The target is the bacterial crossover junction endodeoxyribonuclease RuvC.

Target sequence: MCWLGLDPGSRKAGYAVLEMGNDGRPRYRECGLITASGDQLALRLLEIGRGLQEVLDEYRPVAAAVEDIFTAKNSHSALVLGQARGMALFVLASSGVEVVTYTPGHVKKAITGQGRAAKQQVRRNMMHLLHLQSEPAEDAADALALAFCHAMHARRGGVS

Starting minibinder sequence: RFNYLEPQEEPKVEPEVKTPVGKELDAIFDKIYEESGGKNALALYFKQTLRYTPKSVTEEDQEFIKQFLRDQGVSVDALERFYEEHVNQ

Modelled complex:
């Protein structure tokens, strides 16, 4: 049983795959970046979407965790992120993968116990908890945190 | 796509810790989790670690978990007793 974390982007998408261990704790399987280059957004999104499909075909995750969008900001960067997120949601849905969302504060609380932790602390805790030998790229670390958050939430079986 | 890291090896699962100090810690971590509205997954992670894989807890892990309890405003006394009984043997 695997969970995917995904941090979409038009030039890089961070992804992470965690598996449930025999002790009920998430175990690291893979993390990295799916990258695309070129001047045309549509072609970059196609390339990233194909890389995402390869991850889905390999691991067949039961769910994908993605950051919840709650900002009202209308910058160009926010619009491009929305387009990349929309592409990712389409690919996930087309493969029958459930999409769940978490706010940044929820993810921080899940990883550090503090809803307002610095991103560096979240990354350091992820490395410690998953016994990572080196620091992943920021987008991959964000994806790891999302996957960890959902894996712990999904496996507890509700309120004890 | 790029895979940065090798998959980790699973720690050896041990018989569940059921001693009085172990039950005290379970209650402590459960309370932290419940008071967070089910958001503080790290509390559950540490509970599982101590309950099922206490021998995997390094000196760095010991300080990491102590700092977590301090950050939650919770005494570390039960954790220190657990370490002496089940970890630092």
């Amino acid at each position: 049983m695997c969970w995917l974390g995904l941090d979409p982007g038009s030039r890089k998408a961070g992804y992470a795959v965690l598996e449930m261990g025999n002790d009920g704790r998430p175990r690291y399987r893979e993390c990295g970046l799916i990258t695309a280059s070129g001047d045309q957004l549509a072609l970059r999104l196609l390339e990233i979407g194909r890389g995402l499909q390869e991850v889905l075909d390999e691991y067949r995750p039961v769910a994908a965790a993605v950051e919840d969008i709650f900002t009202a900001k209308n910058s160009h960067s926010a619009l491009v992120l929305g387009q990349a997120r929309g592409m990712a949601l389409f690919v996930l849905a087309s493969s029958g993968v459930e999409v769940v969302t978490y706010t940044p504060g929820h993810v921080k609380k899940a990883i550090t116990g503090q809803g307002r932790a610095a991103k560096q602390q979240v990354r350091r805790n992820m490395m410690h908890l998953l016994h990572l030998q080196s620091e992943p790229a920021e987008d991959a670390a964000d994806a790891l945190a999302l996957a960890f958050c959902h894996a712990m939430h999904a496996r507890r079986g509700g309120v004890s | 796509r790029f895979n940065y890291l090798e998959p980790q090896e699973e720690p050896k699962v041990e018989p569940e810790v059921k001693t009085p100090v172990g039950k005290e810690l379970d209650a402590i971590f459960d309370k932290i989790y419940e008071e967070s509205g089910g958001k503080n997954a790290l509390a559950l992670y540490f509970k599982q670690t101590l309950r099922y894989t206490p021998k995997s807890v390094t000196e760095e892990d010991q300080e990491f978990i102590k700092q977590f309890l301090r950050d939650q405003g919770v005494s570390v006394d039960a954790l220190e007793r657990f370490y002496e009984e089940h970890v630092n043997q």

All structures and outcomes here come from computed models of the complex, not from measurements.

What happens when the binder takes the mutations L42S/F46L? The variant scores above the starting design and becomes the running best. Binder L42 lay against target I111, T112 and L129. Serine gives up T112 but keeps the backbone hydrogen bond to target A110 and adds side-chain bonds to the backbone of A110 and I111. Binder L46 settles against target L129, which the phenylalanine only grazed. Either change could explain the gain.

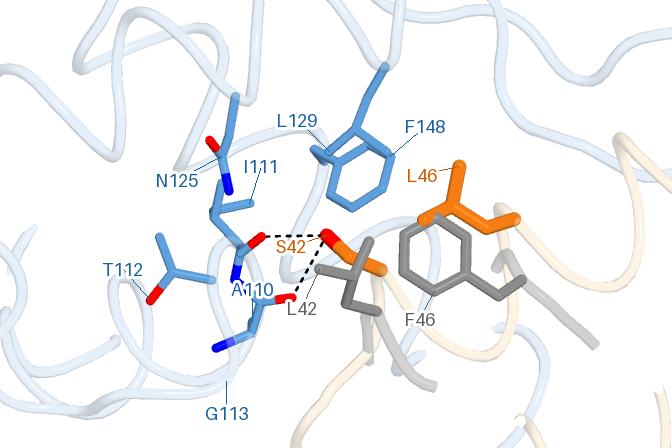
L42S/F46L near target A110, I111 and L129, with old side chains gray, new ones orange and target residues blue. Dashes in these pictures mark polar contacts in a single prediction; the discussion ignores those that don't recur across predictions.

How does R1L/Y4F compare with that design? It scores about the same, so the running best stays. Binder R1 hydrogen-bonded to target Y15 and formed salt bridges with E30, E54 and E58, while binder Y4 paired with the backbone of target C31. Neither replacement holds a steady contact, which suggests that the tip of the binder's N-terminal tail contributes little.

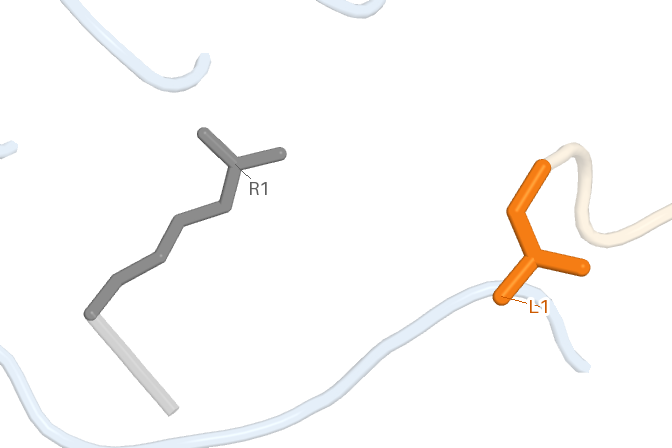
R1L, with the old binder laid onto the new pose and no target residue near enough to draw.

What about R1F/P7V? Again the score is essentially unchanged, and neither mutation is kept. Phenylalanine trades the arginine's salt bridges and hydrogen bond for nonpolar contact with target Y15, I34 and G51. Binder V7, like the proline before it, only skims target R29.

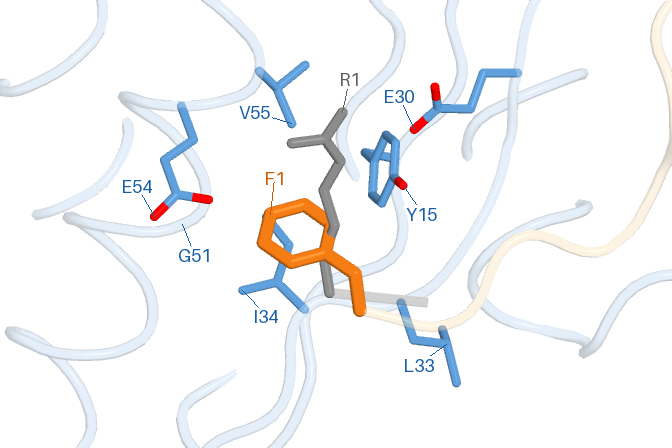
R1F among target Y15, E30, I34, G51 and E54.

What does Y33R/Q48R do? This variant scores above the running best and replaces it, so later variants carry L42S/F46L and Y33R/Q48R. Binder Q48 simply rested against target R25. The longer arginine keeps that contact and hydrogen-bonds to the backbone of target G24 and V159, whose carbonyls suit its donor-rich tip. Binder R33 makes no lasting contact, where tyrosine had brushed target R156. Position 48 is the likelier source of the gain, though it is not tested alone.

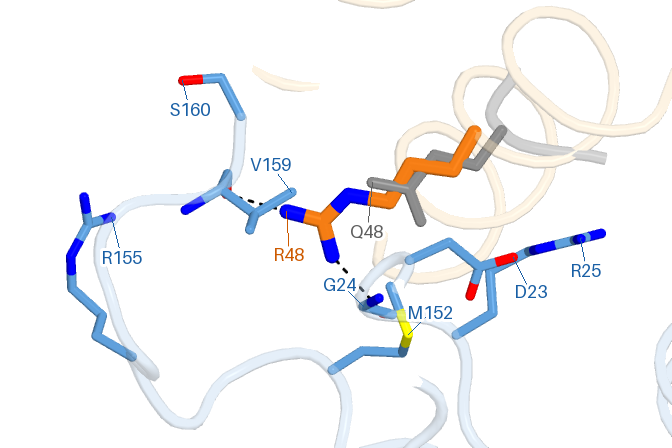
Q48R beside target G24, R25 and V159.

How does A41L/Q72N fare? It scores far below the running best, with no reliable placement on the target. Binder A41 sat against target A110, F148 and M152, in a space that may be too tight for leucine. Binder Q72 hydrogen-bonded to the backbone of target T112, which the shorter asparagine might not reach.

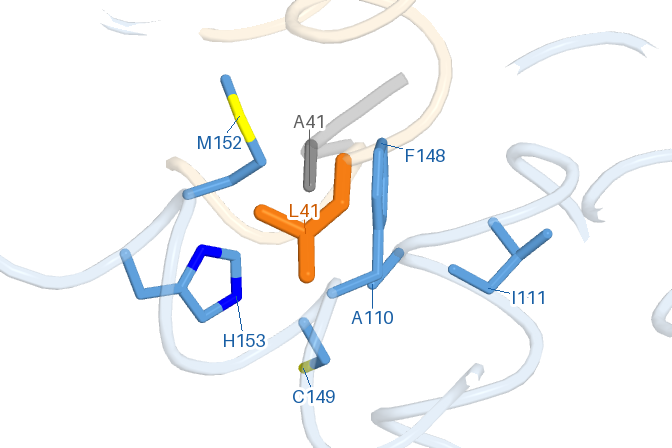
A41L laid onto the earlier pose, near target A110, F148 and M152.

And the pairing E6D/A41L? It too falls far below the running best and has no trustworthy binding mode. Binder E6 hardly met target Y28, and aspartate keeps its charge. That leaves A41L, shared with the previous variant, as the main suspect.

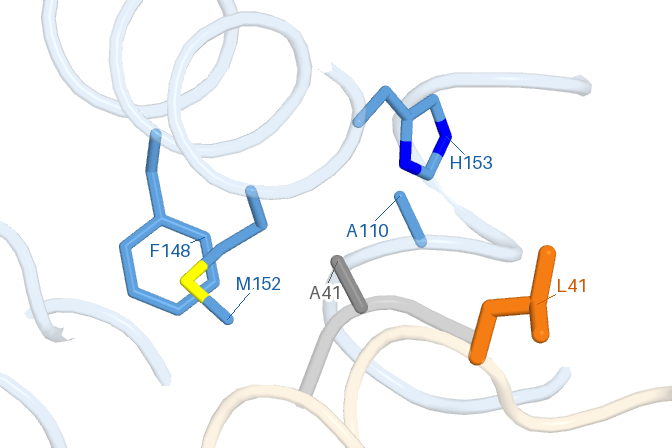
A41L on the earlier pose, with target A110, F148, M152 and H153.

What comes of A41R/R51H? The score lands far below the running best, although the binder still docks. Binder R41 keeps the backbone bond to target A110 and reaches H153 and the backbone of C149, but loses the alanine's contact with F148. Binder H51 drops a faint contact with target S160. The contacts do not readily explain so large a fall, though a bulky, charged side chain may sit poorly in this largely nonpolar spot.

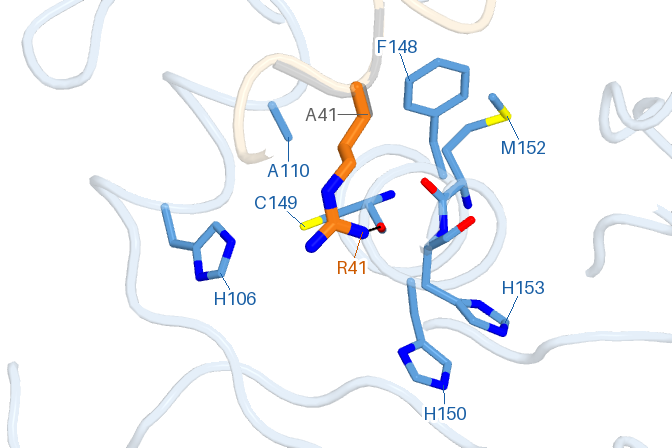
A41R among target A110, F148, C149, M152 and H153.

Where does Y45L/R51Y rank? It scores far below the running best. Binder Y45 spanned target R25, P26, L129, L130, F148 and M152, and hydrogen-bonded to the backbone of L129. Leucine retains only R25, L129 and F148 and has no hydroxyl for that bond. Binder R48 also lets go of target V159. Since Y51 gives up only a marginal contact, the underfilled site at 45 is the more probable cause.

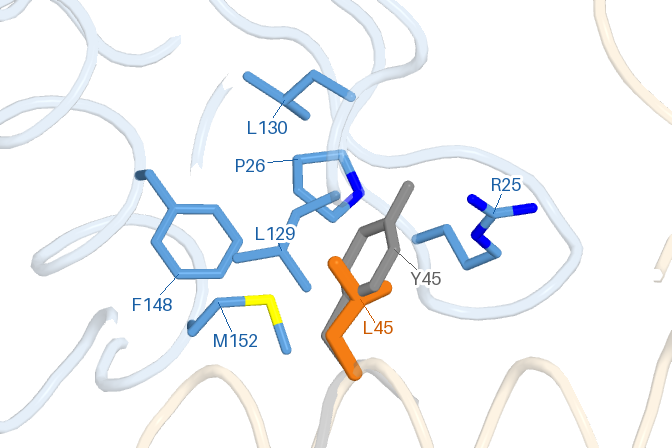
Y45L amid target R25, P26, L129, L130, F148 and M152.

What is the effect of D71S/Q72E? The variant scores far below the running best, and its position on the target is uncertain. Binder D71 bonded through its backbone to target Q114, and binder Q72 to the backbone of target T112. Glutamate cannot donate a hydrogen bond to a carbonyl as glutamine can, which may matter, but the two mutations cannot be separated.

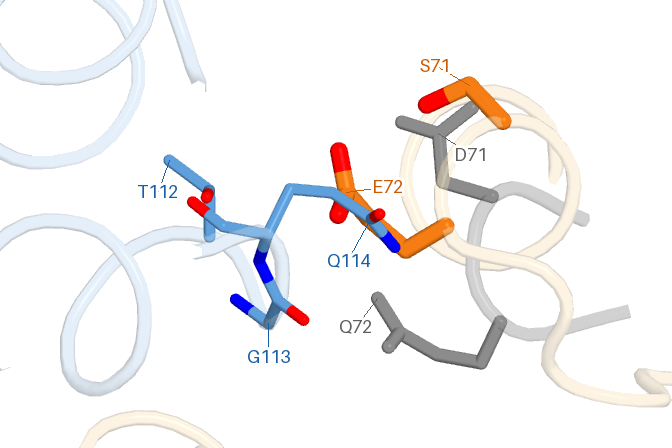
D71S/Q72E laid onto the earlier pose, beside target T112, G113 and Q114.

How about L5N/R48Y? This pair comes in far below the running best, without a dependable docked model. Binder L5 nestled against target Y28 and L132, a hydrophobic setting ill suited to asparagine. Tyrosine at 48 is unlikely to reproduce the arginine's bonds to target G24 and V159. Either loss could be responsible.

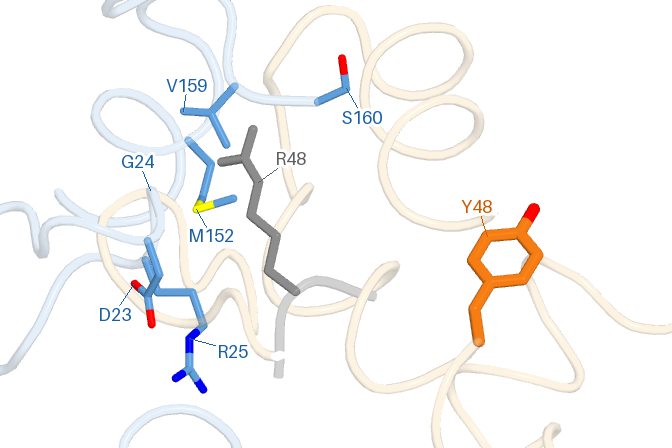
R48Y on the earlier pose, near target G24, R25 and V159.

What does E10I/S36A bring? It scores below the running best. Binder E10 formed a salt bridge with target R27, and isoleucine, with no charge to offer, makes no steady contact. Binder position 36 grazes target K109 as either serine or alanine, so the lost charge pair is the more plausible explanation.

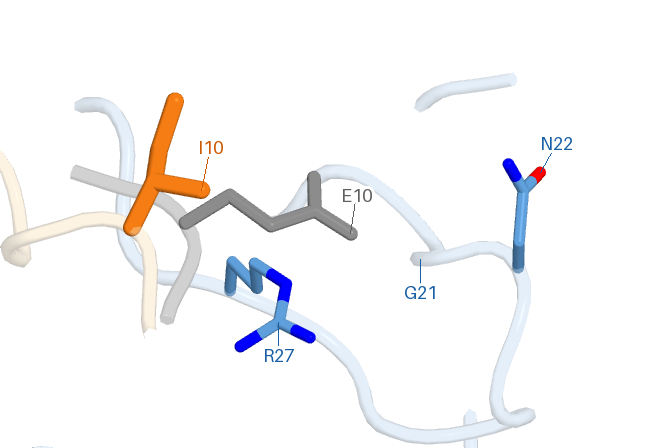
E10I near target G21, N22 and R27.

What happens with R1H/Q8N? It scores about level with the running best, which stays in place. Binder H1 loses the arginine's links to target Y15, E30 and E58. Binder N8 loses the glutamine's hydrogen bonds to the backbone of target Y28 and L130. The pose shifts and other tail contacts lapse, including E10's resting contact with target R27, so the tail appears to tolerate some rearrangement.

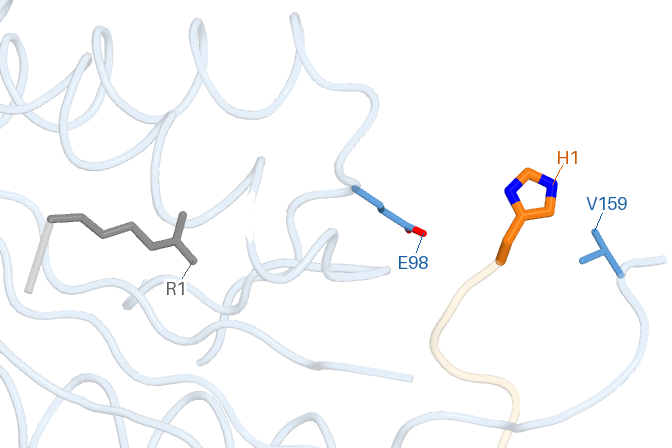
R1H, with the old binder laid onto the new pose and target E98 and V159 drawn.

How does A41V/Y45D turn out? It scores far below the running best, and no convincing complex emerges. Valine adds branched bulk where alanine fitted against target A110, F148 and M152. Aspartate replaces the tyrosine ring with a short, charged side chain facing target L129 and F148. Both changes plausibly disrupt the same hydrophobic patch.

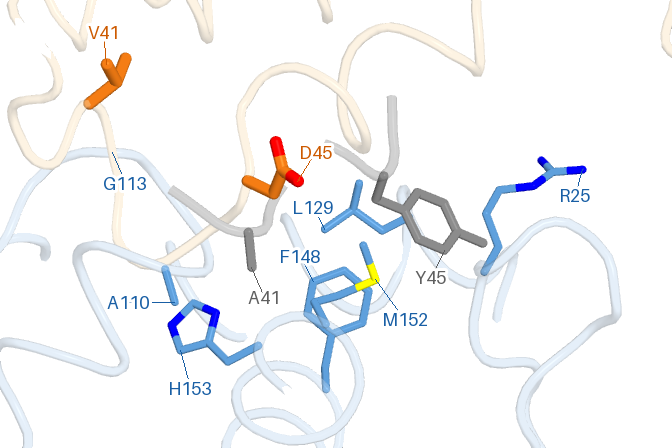
A41V/Y45D laid onto the earlier pose, near target A110, L129, F148 and M152.

What follows from K39S/A41P? The variant drops far below the running best while remaining docked. Binder K39 lay along target H106 and K109, whereas serine hydrogen-bonds to target H153. Binder P41 still touches target A110 and M152, but proline has no backbone NH, and the bond to A110 disappears. Neighboring S42 also loses contact with target I111 and L129, suggesting that the start of the binder's second helix is unseated.

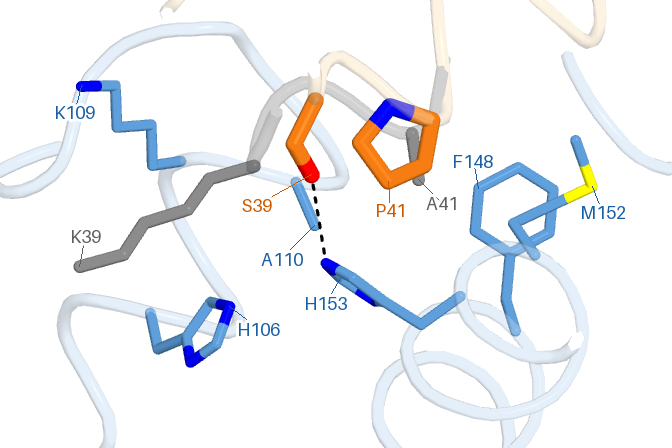
K39S/A41P near target H106, K109, A110, M152 and H153.

Where does N40Y/D61H fall? Its score is far below the running best, and the model cannot place it with confidence. Binder N40 lightly touched target K109, A110 and G113, where a large ring may not fit. Binder D61 hydrogen-bonded to target H131, an interaction that histidine could disturb. Which matters more is unresolved.

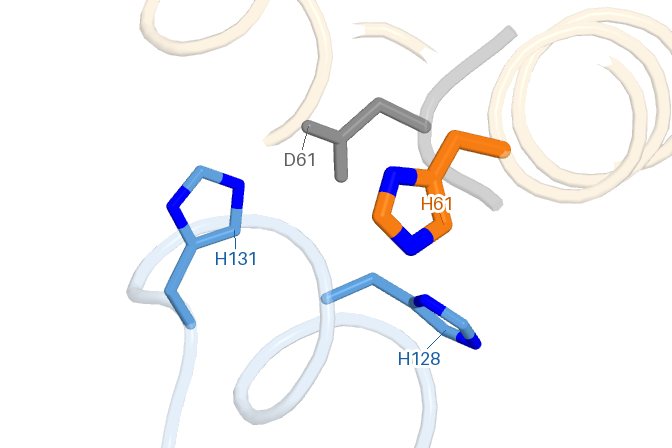
D61H on the earlier pose, beside target H128 and H131.

What does R48A/F64I give? It scores far below the running best and lacks a credible pose. Alanine cannot make the arginine's hydrogen bonds to target G24 and V159. Isoleucine removes the flat ring with which binder F64 covered target N125, H128 and L129. Both mutations shrink a well-connected side chain, so both may contribute.

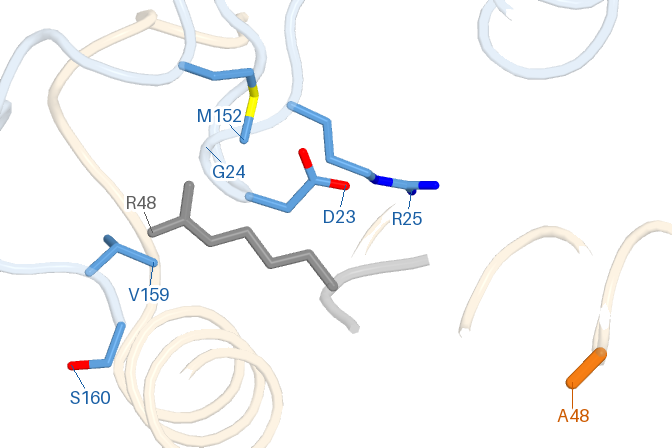
R48A laid onto the earlier pose, near target G24, R25 and V159.

How does E6Q/S42L compare? It scores about the same as the running best and is not adopted. Binder Q6 skims target Y28 just as glutamate did. Restoring leucine at 42 removes the serine's side-chain hydrogen bonds, recovers contact with target T112 and keeps the backbone bond to A110. Either residue seems acceptable here, so the first variant's gain may owe more to F46L than to L42S.

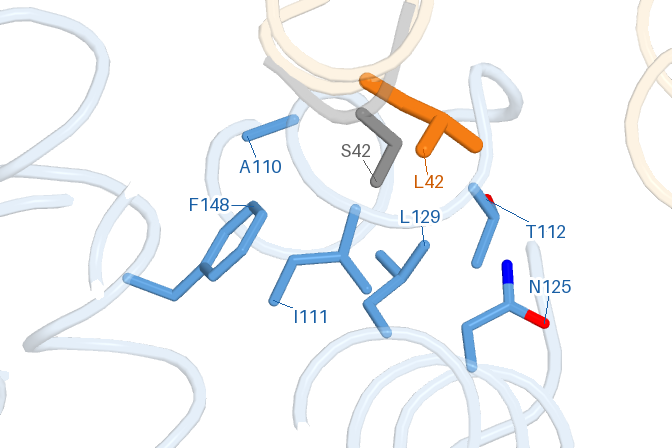
S42L beside target A110, I111, T112 and L129.

Which design is best overall? It is the one carrying Y33R/L42S/F46L/Q48R, which scores far above the starting design and has a confidently predicted interface.

Final sequence: RFNYLEPQEEPKVEPEVKTPVGKELDAIFDKIREESGGKNASALYLKRTLRYTPKSVTEEDQEFIKQFLRDQGVSVDALERFYEEHVNQ

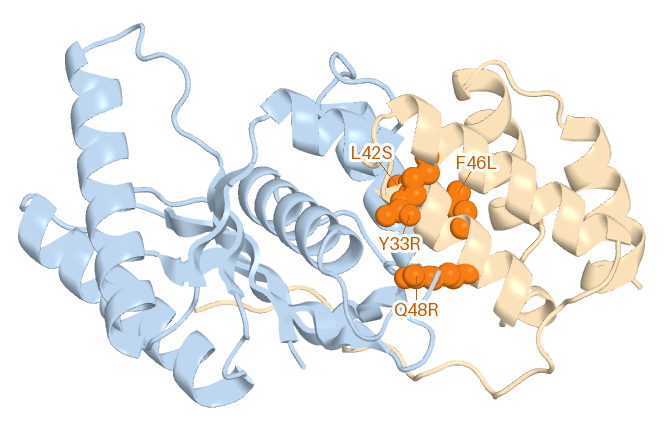
The final complex, with the target pale blue, the binder pale orange and the side chains that differ from the start as orange spheres.

What does this target want from a binder? The predictions favor an interface centered on the binder's second helix. Position 41 is best left as a small alanine against target A110, F148 and M152, with its backbone free to bond to A110. Position 45 favors tyrosine, whose ring covers the neighboring hydrophobic patch while its hydroxyl reaches the backbone of target L129. Leucine at 46 adds contact with L129, position 42 accepts serine or leucine, and arginine at 48 supplies hydrogen bonds to the backbone of target G24 and V159.

Around that core, the models favor keeping an acidic residue at binder position 10 facing target R27. Binder L5, D61, F64 and Q72 are also worth preserving, although each was changed only alongside another plausible culprit. The tip of the tail, especially position 1, is forgiving despite its salt bridges. The changes to avoid, going by these predictions, are larger side chains or proline at 41, smaller or charged ones at 45, and loss of the long hydrogen-bond donor at 48.